Researcher: How does a small protein grip a patch of helices and loops where nonpolar side chains lie among charged ones? That is the problem at this site on DmlR, a bacterial HTH-type transcriptional regulator.

The target sequence is: MDRLRAYEVFVTVVSRGSFTRAADALETSPANVTRYMNELEAHLGTRLLNRTSRRLSLTEGGETLYARCKSILDDVAETEGLVSSASVEPRGRLRINAPVSFGILHLAPLWPEFMRKYPGVELDVALIDRVVDIVEEGYDLAIRISRAGSTSHAARKLATSRNILCASPEYLARCGYPATPADLIEHQCIGYSYAATGDEWQLMDRERKPHTVKVNCHMHTNNGDTARAAALAGQGVIWQPTFLIGNDLRTGKLVQVLPDYRLPDIDVLAVYPSRRHLSAKIRAMVDFLVDAFGGVPPWDRDEGG

The starting minibinder, 68 residues long, is: MKSIEELEKMSLDELYKYFKENKEEFSNIFKSKETGGVVSTYEDEDGDLILLLKKPGSKKIKKLKYRR

This is the structural model for those sequences.
Amino acid sequence: MDRLRAYEVFVTVVSRGSFTRAADALETSPANVTRYMNELEAHLGTRLLNRTSRRLSLTEGGETLYARCKSILDDVAETEGLVSSASVEPRGRLRINAPVSFGILHLAPLWPEFMRKYPGVELDVALIDRVVDIVEEGYDLAIRISRAGSTSHAARKLATSRNILCASPEYLARCGYPATPADLIEHQCIGYSYAATGDEWQLMDRERKPHTVKVNCHMHTNNGDTARAAALAGQGVIWQPTFLIGNDLRTGKLVQVLPDYRLPDIDVLAVYPSRRHLSAKIRAMVDFLVDAFGGVPPWDRDEGG
Amino acid sequence: MKSIEELEKMSLDELYKYFKENKEEFSNIFKSKETGGVVSTYEDEDGDLILLLKKPGSKKIKKLKYRR
């Protein structure tokens, strides 16, 4: 039995949802597709598909094999490309996970140039603020926001961003300006839903001494755009990165508060599976992003920025 | 623009009107309906953003500088 062909047949049957459509895609007969599927199930000693009268569905074993077969077939193609010593042209579907705000503001404007440079690559971009397991979810690449100075063997740093406490002029006209971290207790703040320390904000003074304040949050959100909108509407003080609110600071629509206190910086990382050899499409994207964010990040550039 | 001393002598309503009448110099002009506090921003000669804030009941204007 040609096991790699059987894996390809199985993946195609699942992805097309029909033996007939899979046969068409594989340029073979439905009878041959059925033969491969029967031989594969016999070899594994288990059923991979539930055959109801309405739709094909995967058994538990079928779900496991499907996820693994997609990875196996990619690894085979990558390995054969490396052995041939030929430079593999970047091609195929590239699944990217990224945070919502960063993805919209700083990645989306780059996609047209990438797609023009690498027309053989189909981008599949999913913007999700929660941290996902890239292997388990089947992503090729994730953009992650991490505390500055973190190191991962399977990551490439794209940029650094400062975190800034800020509020709108409207809010400050109503509620006054906090002169010290302790004054934040008297202010309305917008919190992060999943912060490990909850509503305890730690600021570092110029002598690197910590000042911890339990702030009053009348709103929590897991999304930076939501926090920004609330601050612009005068609802309170936010703790957000310059990649999100940099323009608001430049125009004065948001004004930094407590500028003599430091917040931890963040790094923007490109993360990929640590134990895989990078395929041409992943390497092309990582190199493209590193180049695009080289030098001064767009949110930190003076005029024009 | 008038000096900070001159602005501090204005009532909140007078200050708000002054900012509104001089929009070529001032941006982000707001007066709170709840408290009457007045705020604006302007760009100083070095290009830095300056916030001016006057609270009800205060004779002083809070001046805050944000470097661009």

Modeller: The binder starts with four strands and nearby loops facing two stretches of the target, Pro169 to Tyr177 and Leu249 to Gln256. All the structures and binding outcomes here are computed, and none has been measured.

Researcher: The first step changes the binder's Tyr66 to Gln, on strand 4. Is that expected to increase affinity?

Modeller: Yes, a large increase is expected. Tyrosine rests against the target's Leu249 and Gln256, whereas glutamine hydrogen-bonds to the backbone of Leu249, Leu254 and Gln256. Its flexible amide can both donate and accept hydrogen bonds, which probably suits this exposed backbone better than a ring does. Gln66 enters the working design, the best so far, on which each new step builds.

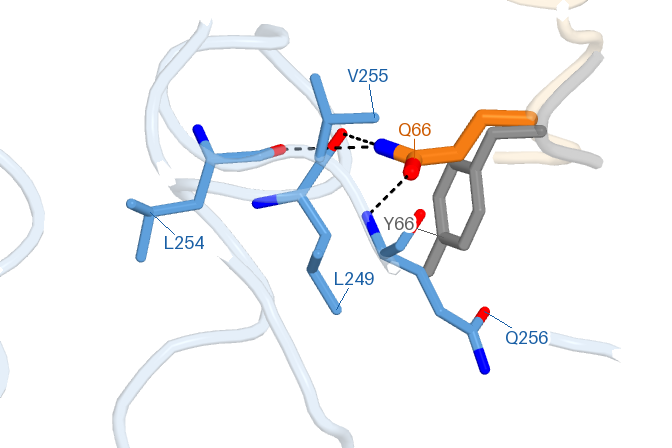
Binder Tyr66 to Gln, with the old side chain gray, the new one orange, and target Leu249, Leu254, Val255 and Gln256 blue. In every panel, a dashed line is a polar contact in that particular model; the discussion ignores those that don't recur across predictions.

Researcher: On the binder's strand 3, is the effect of Leu53 to Ile positive, negative or null?

Modeller: Negative for predicted affinity. Leucine touches the target's Ala173, while isoleucine touches Tyr177 instead. The two are equal in size, but isoleucine branches nearer the backbone, so shape is the likely difficulty. Leu53 stays.

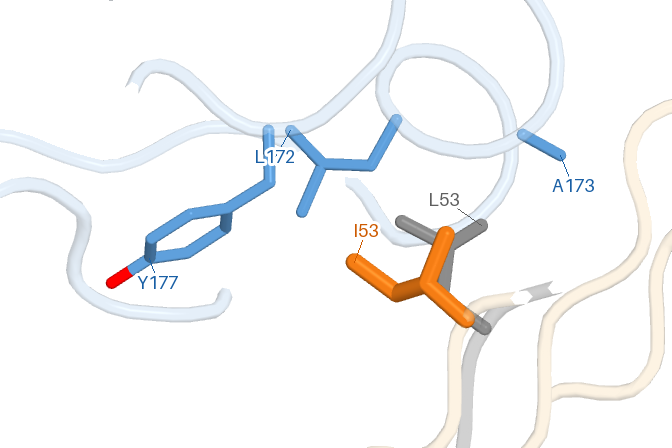
Binder Leu53 to Ile, beside target Leu172, Ala173 and Tyr177.

Researcher: True or false: changing the binder's Leu64 to Ile, on strand 4, alters binding very little.

Modeller: False; predicted binding improves. Both side chains lie against the target's Tyr177, and elsewhere the binder's Arg68 gains a hydrogen bond to the backbone of target Arg250. Isoleucine favors strand conformations and may steady this end of the binder. Ile64 is carried forward.

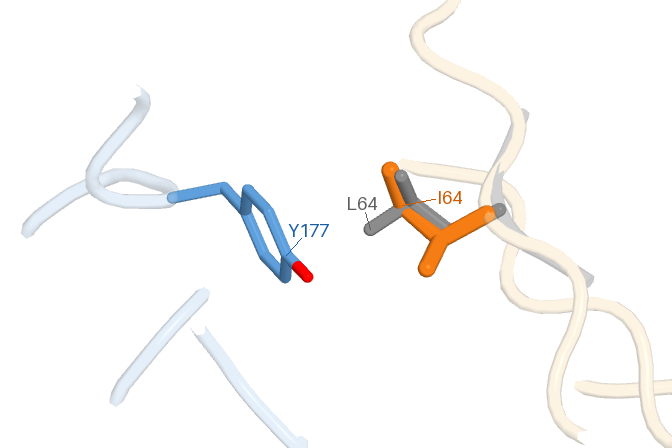
Binder Leu64 to Ile, beside target Tyr177.

Researcher: Would Asn28 to His together with Lys55 to Glu, both in binder loops, make it bind any differently?

Modeller: Yes, it is predicted to bind more strongly. Histidine keeps asparagine's contact with target Pro169 and its hydrogen bond to the Thr251 backbone, and trades a bond to Gly252 for packing against Gly252 and Lys253. Where lysine only grazes target Gly176, glutamate settles against it and hydrogen-bonds to the Tyr177 backbone.

Elsewhere, binder Thr35 moves its backbone bond from target Ala173 to Arg174, binder Leu49 shifts from target Gly252 to Thr251, and binder Lys62 leaves target Tyr177. Neither change can be credited alone, and both join the working design.

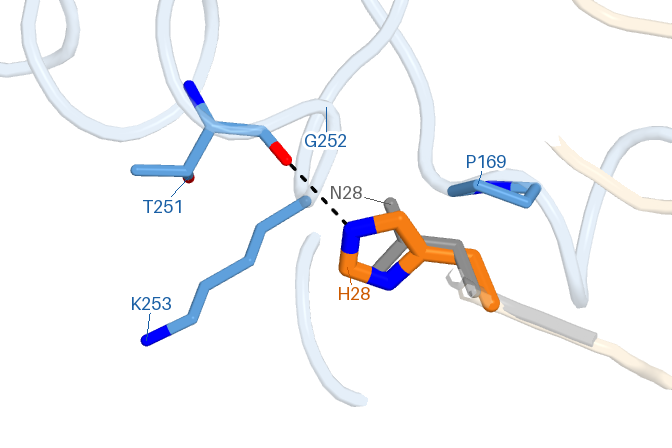
Binder Asn28 to His, with target Pro169, Thr251, Gly252 and Lys253.

Researcher: Is Arg68 to Glu, at the binder's tail, expected to raise affinity?

Modeller: No; a large decrease is expected. Arginine has no stable target contact in the current working design, and glutamate only brushes target Arg162. Binder Leu49 loses target Thr251, and binder Leu51 loses target Pro169. Reversing the charge may shift how the binder sits, but the local contacts don't explain so large a drop. Arg68 stays.

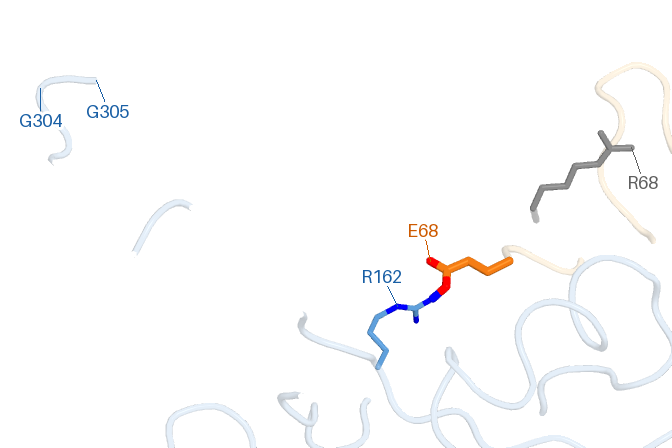
Binder Arg68 to Glu, with target Arg162, Gly304 and Gly305.

Researcher: Take Phe30 to Leu on binder strand 1, with Leu49 to Ile on strand 3. Positive, negative or null?

Modeller: Strongly negative, by prediction. Phenylalanine covers target Pro169 and Glu170, while leucine reaches only Glu170. Isoleucine keeps target Thr251 and adds Gly252. Binder Thr35 also gains a bond to the target's Ala173 backbone, and binder Arg68 a salt bridge with target Asp302. Losing an aromatic ring against proline may outweigh those gains, though the two changes aren't separated. Neither is kept.

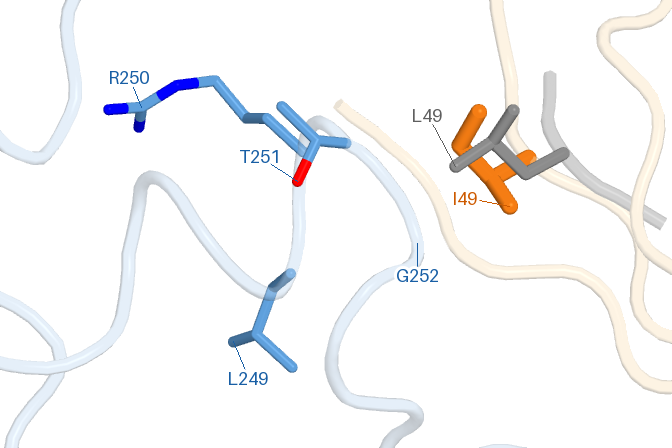
Binder Leu49 to Ile, with target Leu249, Arg250, Thr251 and Gly252.

Researcher: True or false: Val39 to Ala on binder strand 2, with Leu51 to Tyr on strand 3, makes little difference.

Modeller: False; modelled binding deteriorates sharply. Valine sits against target Pro169 and Ala173, which alanine hardly reaches here. Tyrosine retains leucine's contacts with target Pro169 and Val255, adding Leu172 and a hydrogen bond to the Pro169 backbone. However, binder Thr35 loses its packing against target Arg174, and binder Leu53 loses target Tyr177. The bulkier ring may prop the sheet away from the surface. The pair is dropped.

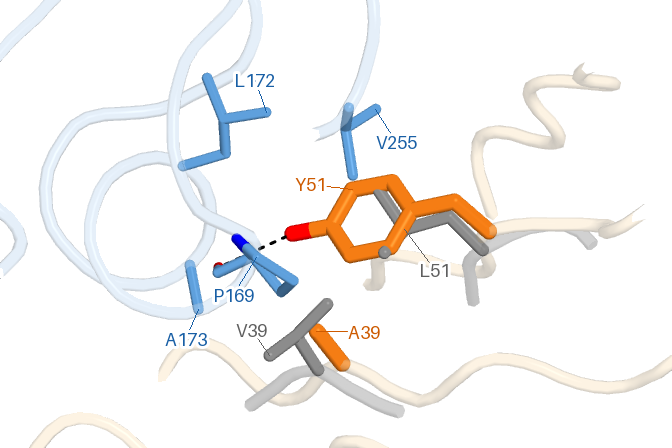
Binder Leu51 to Tyr and Val39 to Ala, with target Pro169, Leu172, Ala173 and Val255.

Researcher: Would the binder's Phe30 to Tyr leave it binding any differently from the working design?

Modeller: No, essentially no differently in the prediction. Either ring lies against target Pro169 and Glu170, and the added hydroxyl brings no new contact. That fits the idea that the ring is what matters here. Phe30 remains.

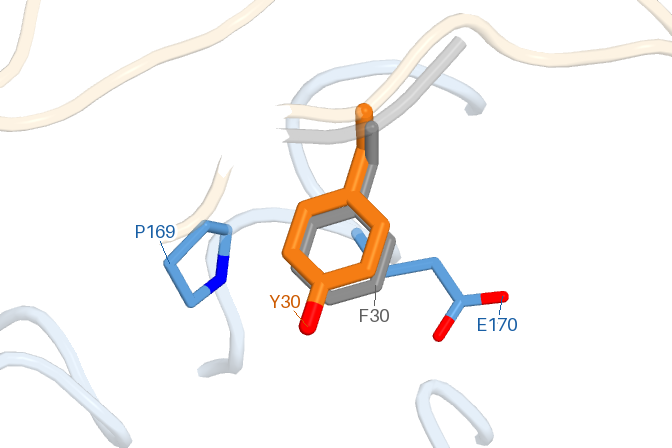
Binder Phe30 to Tyr, beside target Pro169 and Glu170.

Researcher: Should we expect higher affinity from Ser32 to Asp on binder strand 1, combined with Glu55 to Tyr?

Modeller: No; much lower affinity is expected. Aspartate touches target Arg174 as serine does, without forming a salt bridge. Tyrosine keeps glutamate's contacts, adding packing against target Ala173 and a bond to the Leu172 backbone, and binder Lys62 regains target Tyr177. But binder Phe30 loses target Pro169, while target Arg174 loses both its packing with binder Glu34 and its backbone bond with binder Thr35. Those losses plausibly dominate, and neither change is adopted.

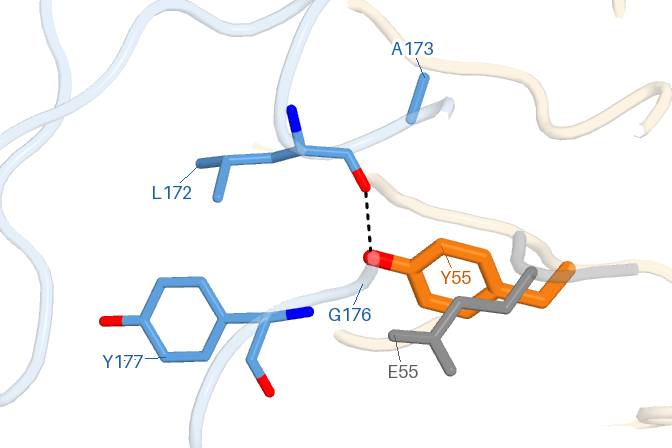
Binder Glu55 to Tyr, with target Leu172, Ala173, Gly176 and Tyr177.

Researcher: Is pairing the binder's Phe30 to Tyr with Ser32 to Asn positive, negative or null?

Modeller: Negative, with a large computed loss. Both positions keep their target partners, yet binder Glu34 and Thr35 lose their hold on target Arg174. Since Tyr30 alone is about neutral, suspicion falls on Asn32, by itself or in combination. Its larger side chain may displace the neighboring loop. The working design stands.

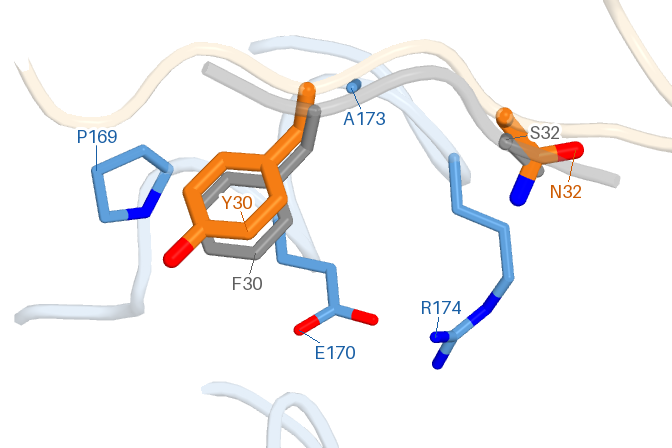
Binder Phe30 to Tyr and Ser32 to Asn, with target Pro169, Glu170, Ala173 and Arg174.

Researcher: True or false: the binder's His28 to Glu, with Ser32 to Trp, hardly affects binding.

Modeller: False; predicted binding is far weaker. In the working design, histidine meets target Pro169 and Thr251 through Lys253, and serine meets Arg174. The variant cannot be placed reliably on the target, so its contacts are unknown. The new charge, the added bulk or both could be responsible. Both changes are discarded.

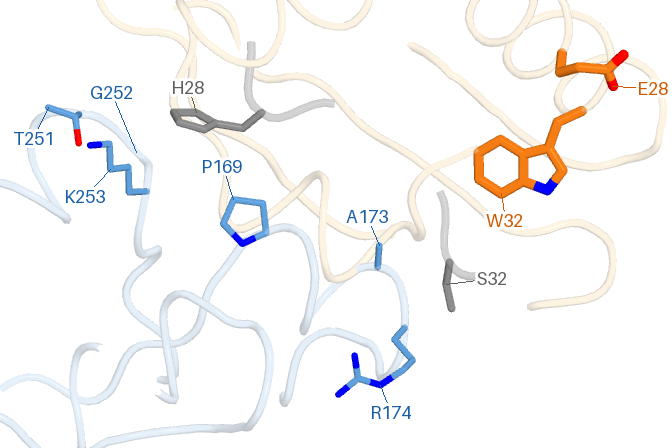
Binder His28 to Glu and Ser32 to Trp, laid onto the earlier design's pose, with target Pro169, Arg174, Thr251 and Lys253.

Researcher: Would Leu53 to Arg make the binder hold the target any differently?

Modeller: Yes, far more weakly, as modelled. Leucine now nestles against target Leu172 and Tyr177, while no trustworthy arrangement emerges with arginine. A long, charged side chain presumably fits poorly against this nonpolar patch, where it would have to shed water. Leu53 is retained.

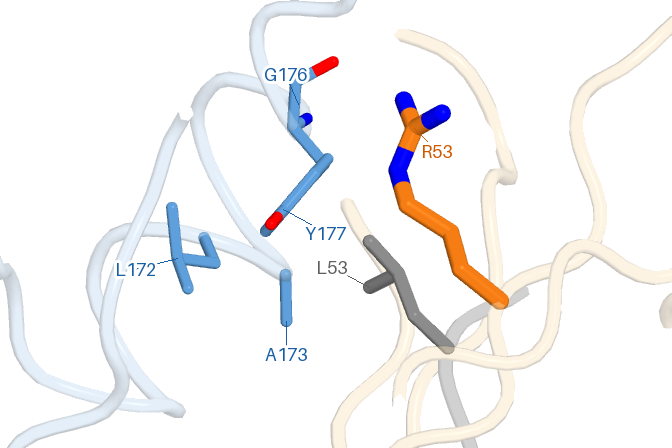
Binder Leu53 to Arg, with target Leu172, Ala173, Gly176 and Tyr177.

Researcher: Is Leu53 to Ile expected to increase affinity now that the binder has changed elsewhere?

Modeller: No; a decrease is expected again. Isoleucine keeps target Leu172 but exchanges Tyr177 for Gly176. Binder Leu51 picks up target Tyr177 and loses Pro169, and binder Leu49 loses target Thr251. A setback in both backgrounds suggests that leucine's shape matters as well as its nonpolar character, and it stays.

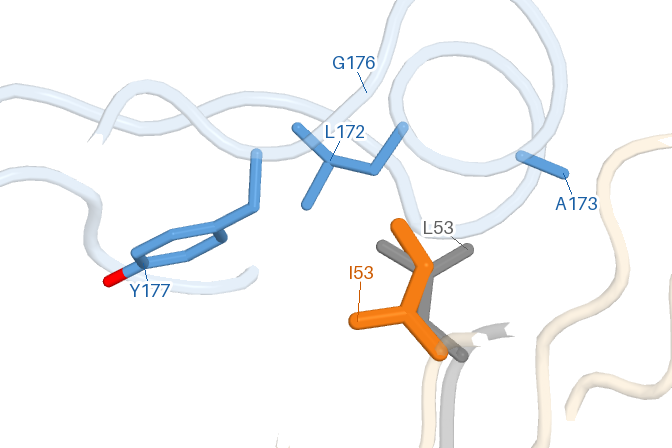
Binder Leu53 to Ile, with target Leu172, Ala173, Gly176 and Tyr177.

Researcher: What about the binder's Ser32 to Ala: positive, negative or null?

Modeller: The predicted effect is negative. Alanine keeps target Arg174 and adds Ala173, and binder Gln66 gains packing against target Leu249, but binder Thr35 no longer packs against target Arg174. Serine's combination of small size and a hydroxyl may help position that loop, so it is notable that even this subtle change disturbs it. Ser32 stays.

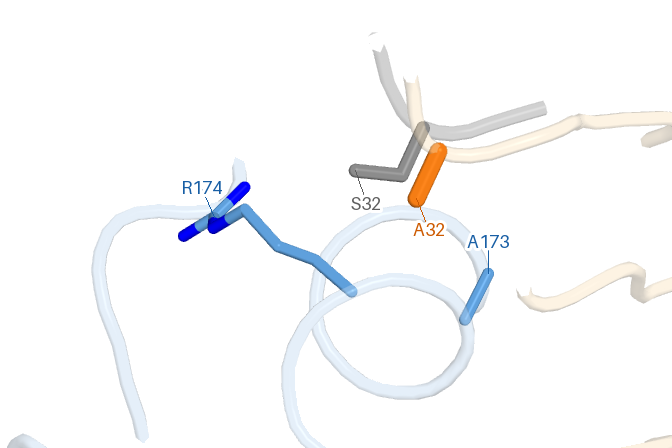
Binder Ser32 to Ala, beside target Ala173 and Arg174.

Researcher: True or false: the binder's Val39 to Ala, on its own, changes binding very little.

Modeller: True, according to the prediction. Here alanine still reaches target Pro169 and Ala173, while binder Leu49 slides from target Thr251 to Gly252. This points to Leu51 to Tyr, alone or through the pairing, as the trouble in the earlier double change. With no clear gain, Val39 remains.

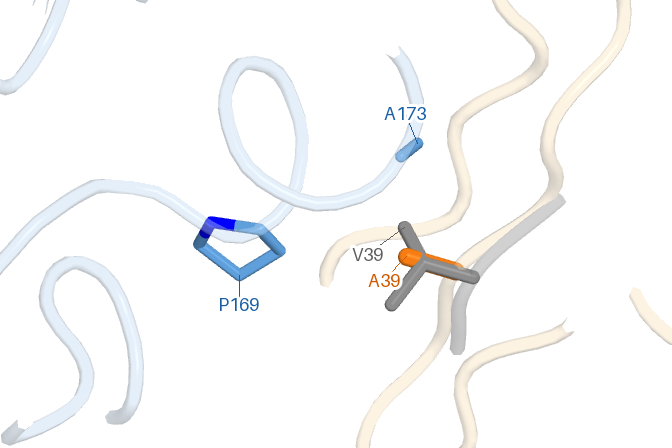
Binder Val39 to Ala, beside target Pro169 and Ala173.

Researcher: Would Ser32 to Asp with Glu55 to Lys leave the binder binding any differently?

Modeller: Yes, weaker binding is predicted. Aspartate still touches target Arg174, but binder Glu34 and Thr35 again lose their contacts with it. Lysine only skims target Gly176 and lacks glutamate's bond to the Tyr177 backbone. Binder Leu49 gains target Gly252 and binder Lys62 gains target Tyr177, apparently without compensating. Either change could contribute, and neither is kept.

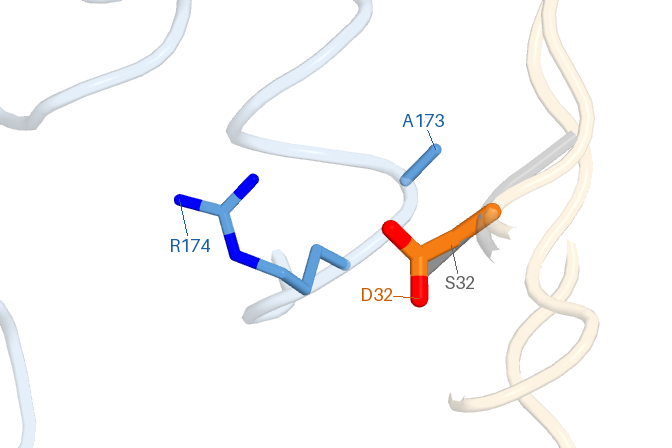
Binder Ser32 to Asp, beside target Ala173 and Arg174.

Researcher: Which design comes out best overall?

Modeller: The one carrying Tyr66 to Gln, Leu64 to Ile, Asn28 to His and Lys55 to Glu. It is predicted to bind far better than the starting design, and its interface is modelled with confidence.

Its sequence is: MKSIEELEKMSLDELYKYFKENKEEFSHIFKSKETGGVVSTYEDEDGDLILLLKEPGSKKIKKIKQRR

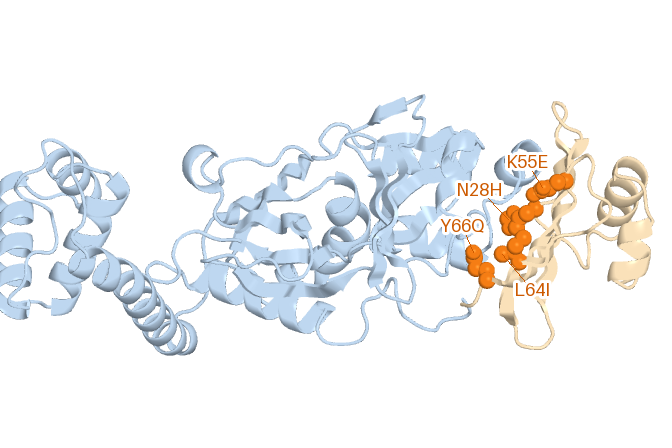
The whole final complex, with the target pale blue, the binder pale orange and the side chains that differ from the start as orange spheres.

Researcher: So what does this target want from a binder?

Modeller: The predictions favor polar side chains that reach the target's backbone around a closely fitted nonpolar center. The clearest case is binder Gln66, bonding to target Leu249, Leu254 and Gln256. Binder His28 and Glu55, favored as a pair, bond to target Thr251 and Tyr177 respectively.

For packing, they favor an aromatic ring at binder position 30 over target Pro169 and Glu170, leucines at binder positions 51 and 53, and binder Ile64 against target Tyr177. Binder position 39 accepts valine or alanine. At position 32 they favor serine, with the binder's Glu34 and Thr35 lying against target Arg174.

They argue against isoleucine or arginine at binder position 53 and glutamate at 68 and, less directly, against tyrosine at 51 or larger residues at 32. Several disfavored designs gain contacts at the changed residue while losing others nearby, so each new contact needs weighing against the whole interface.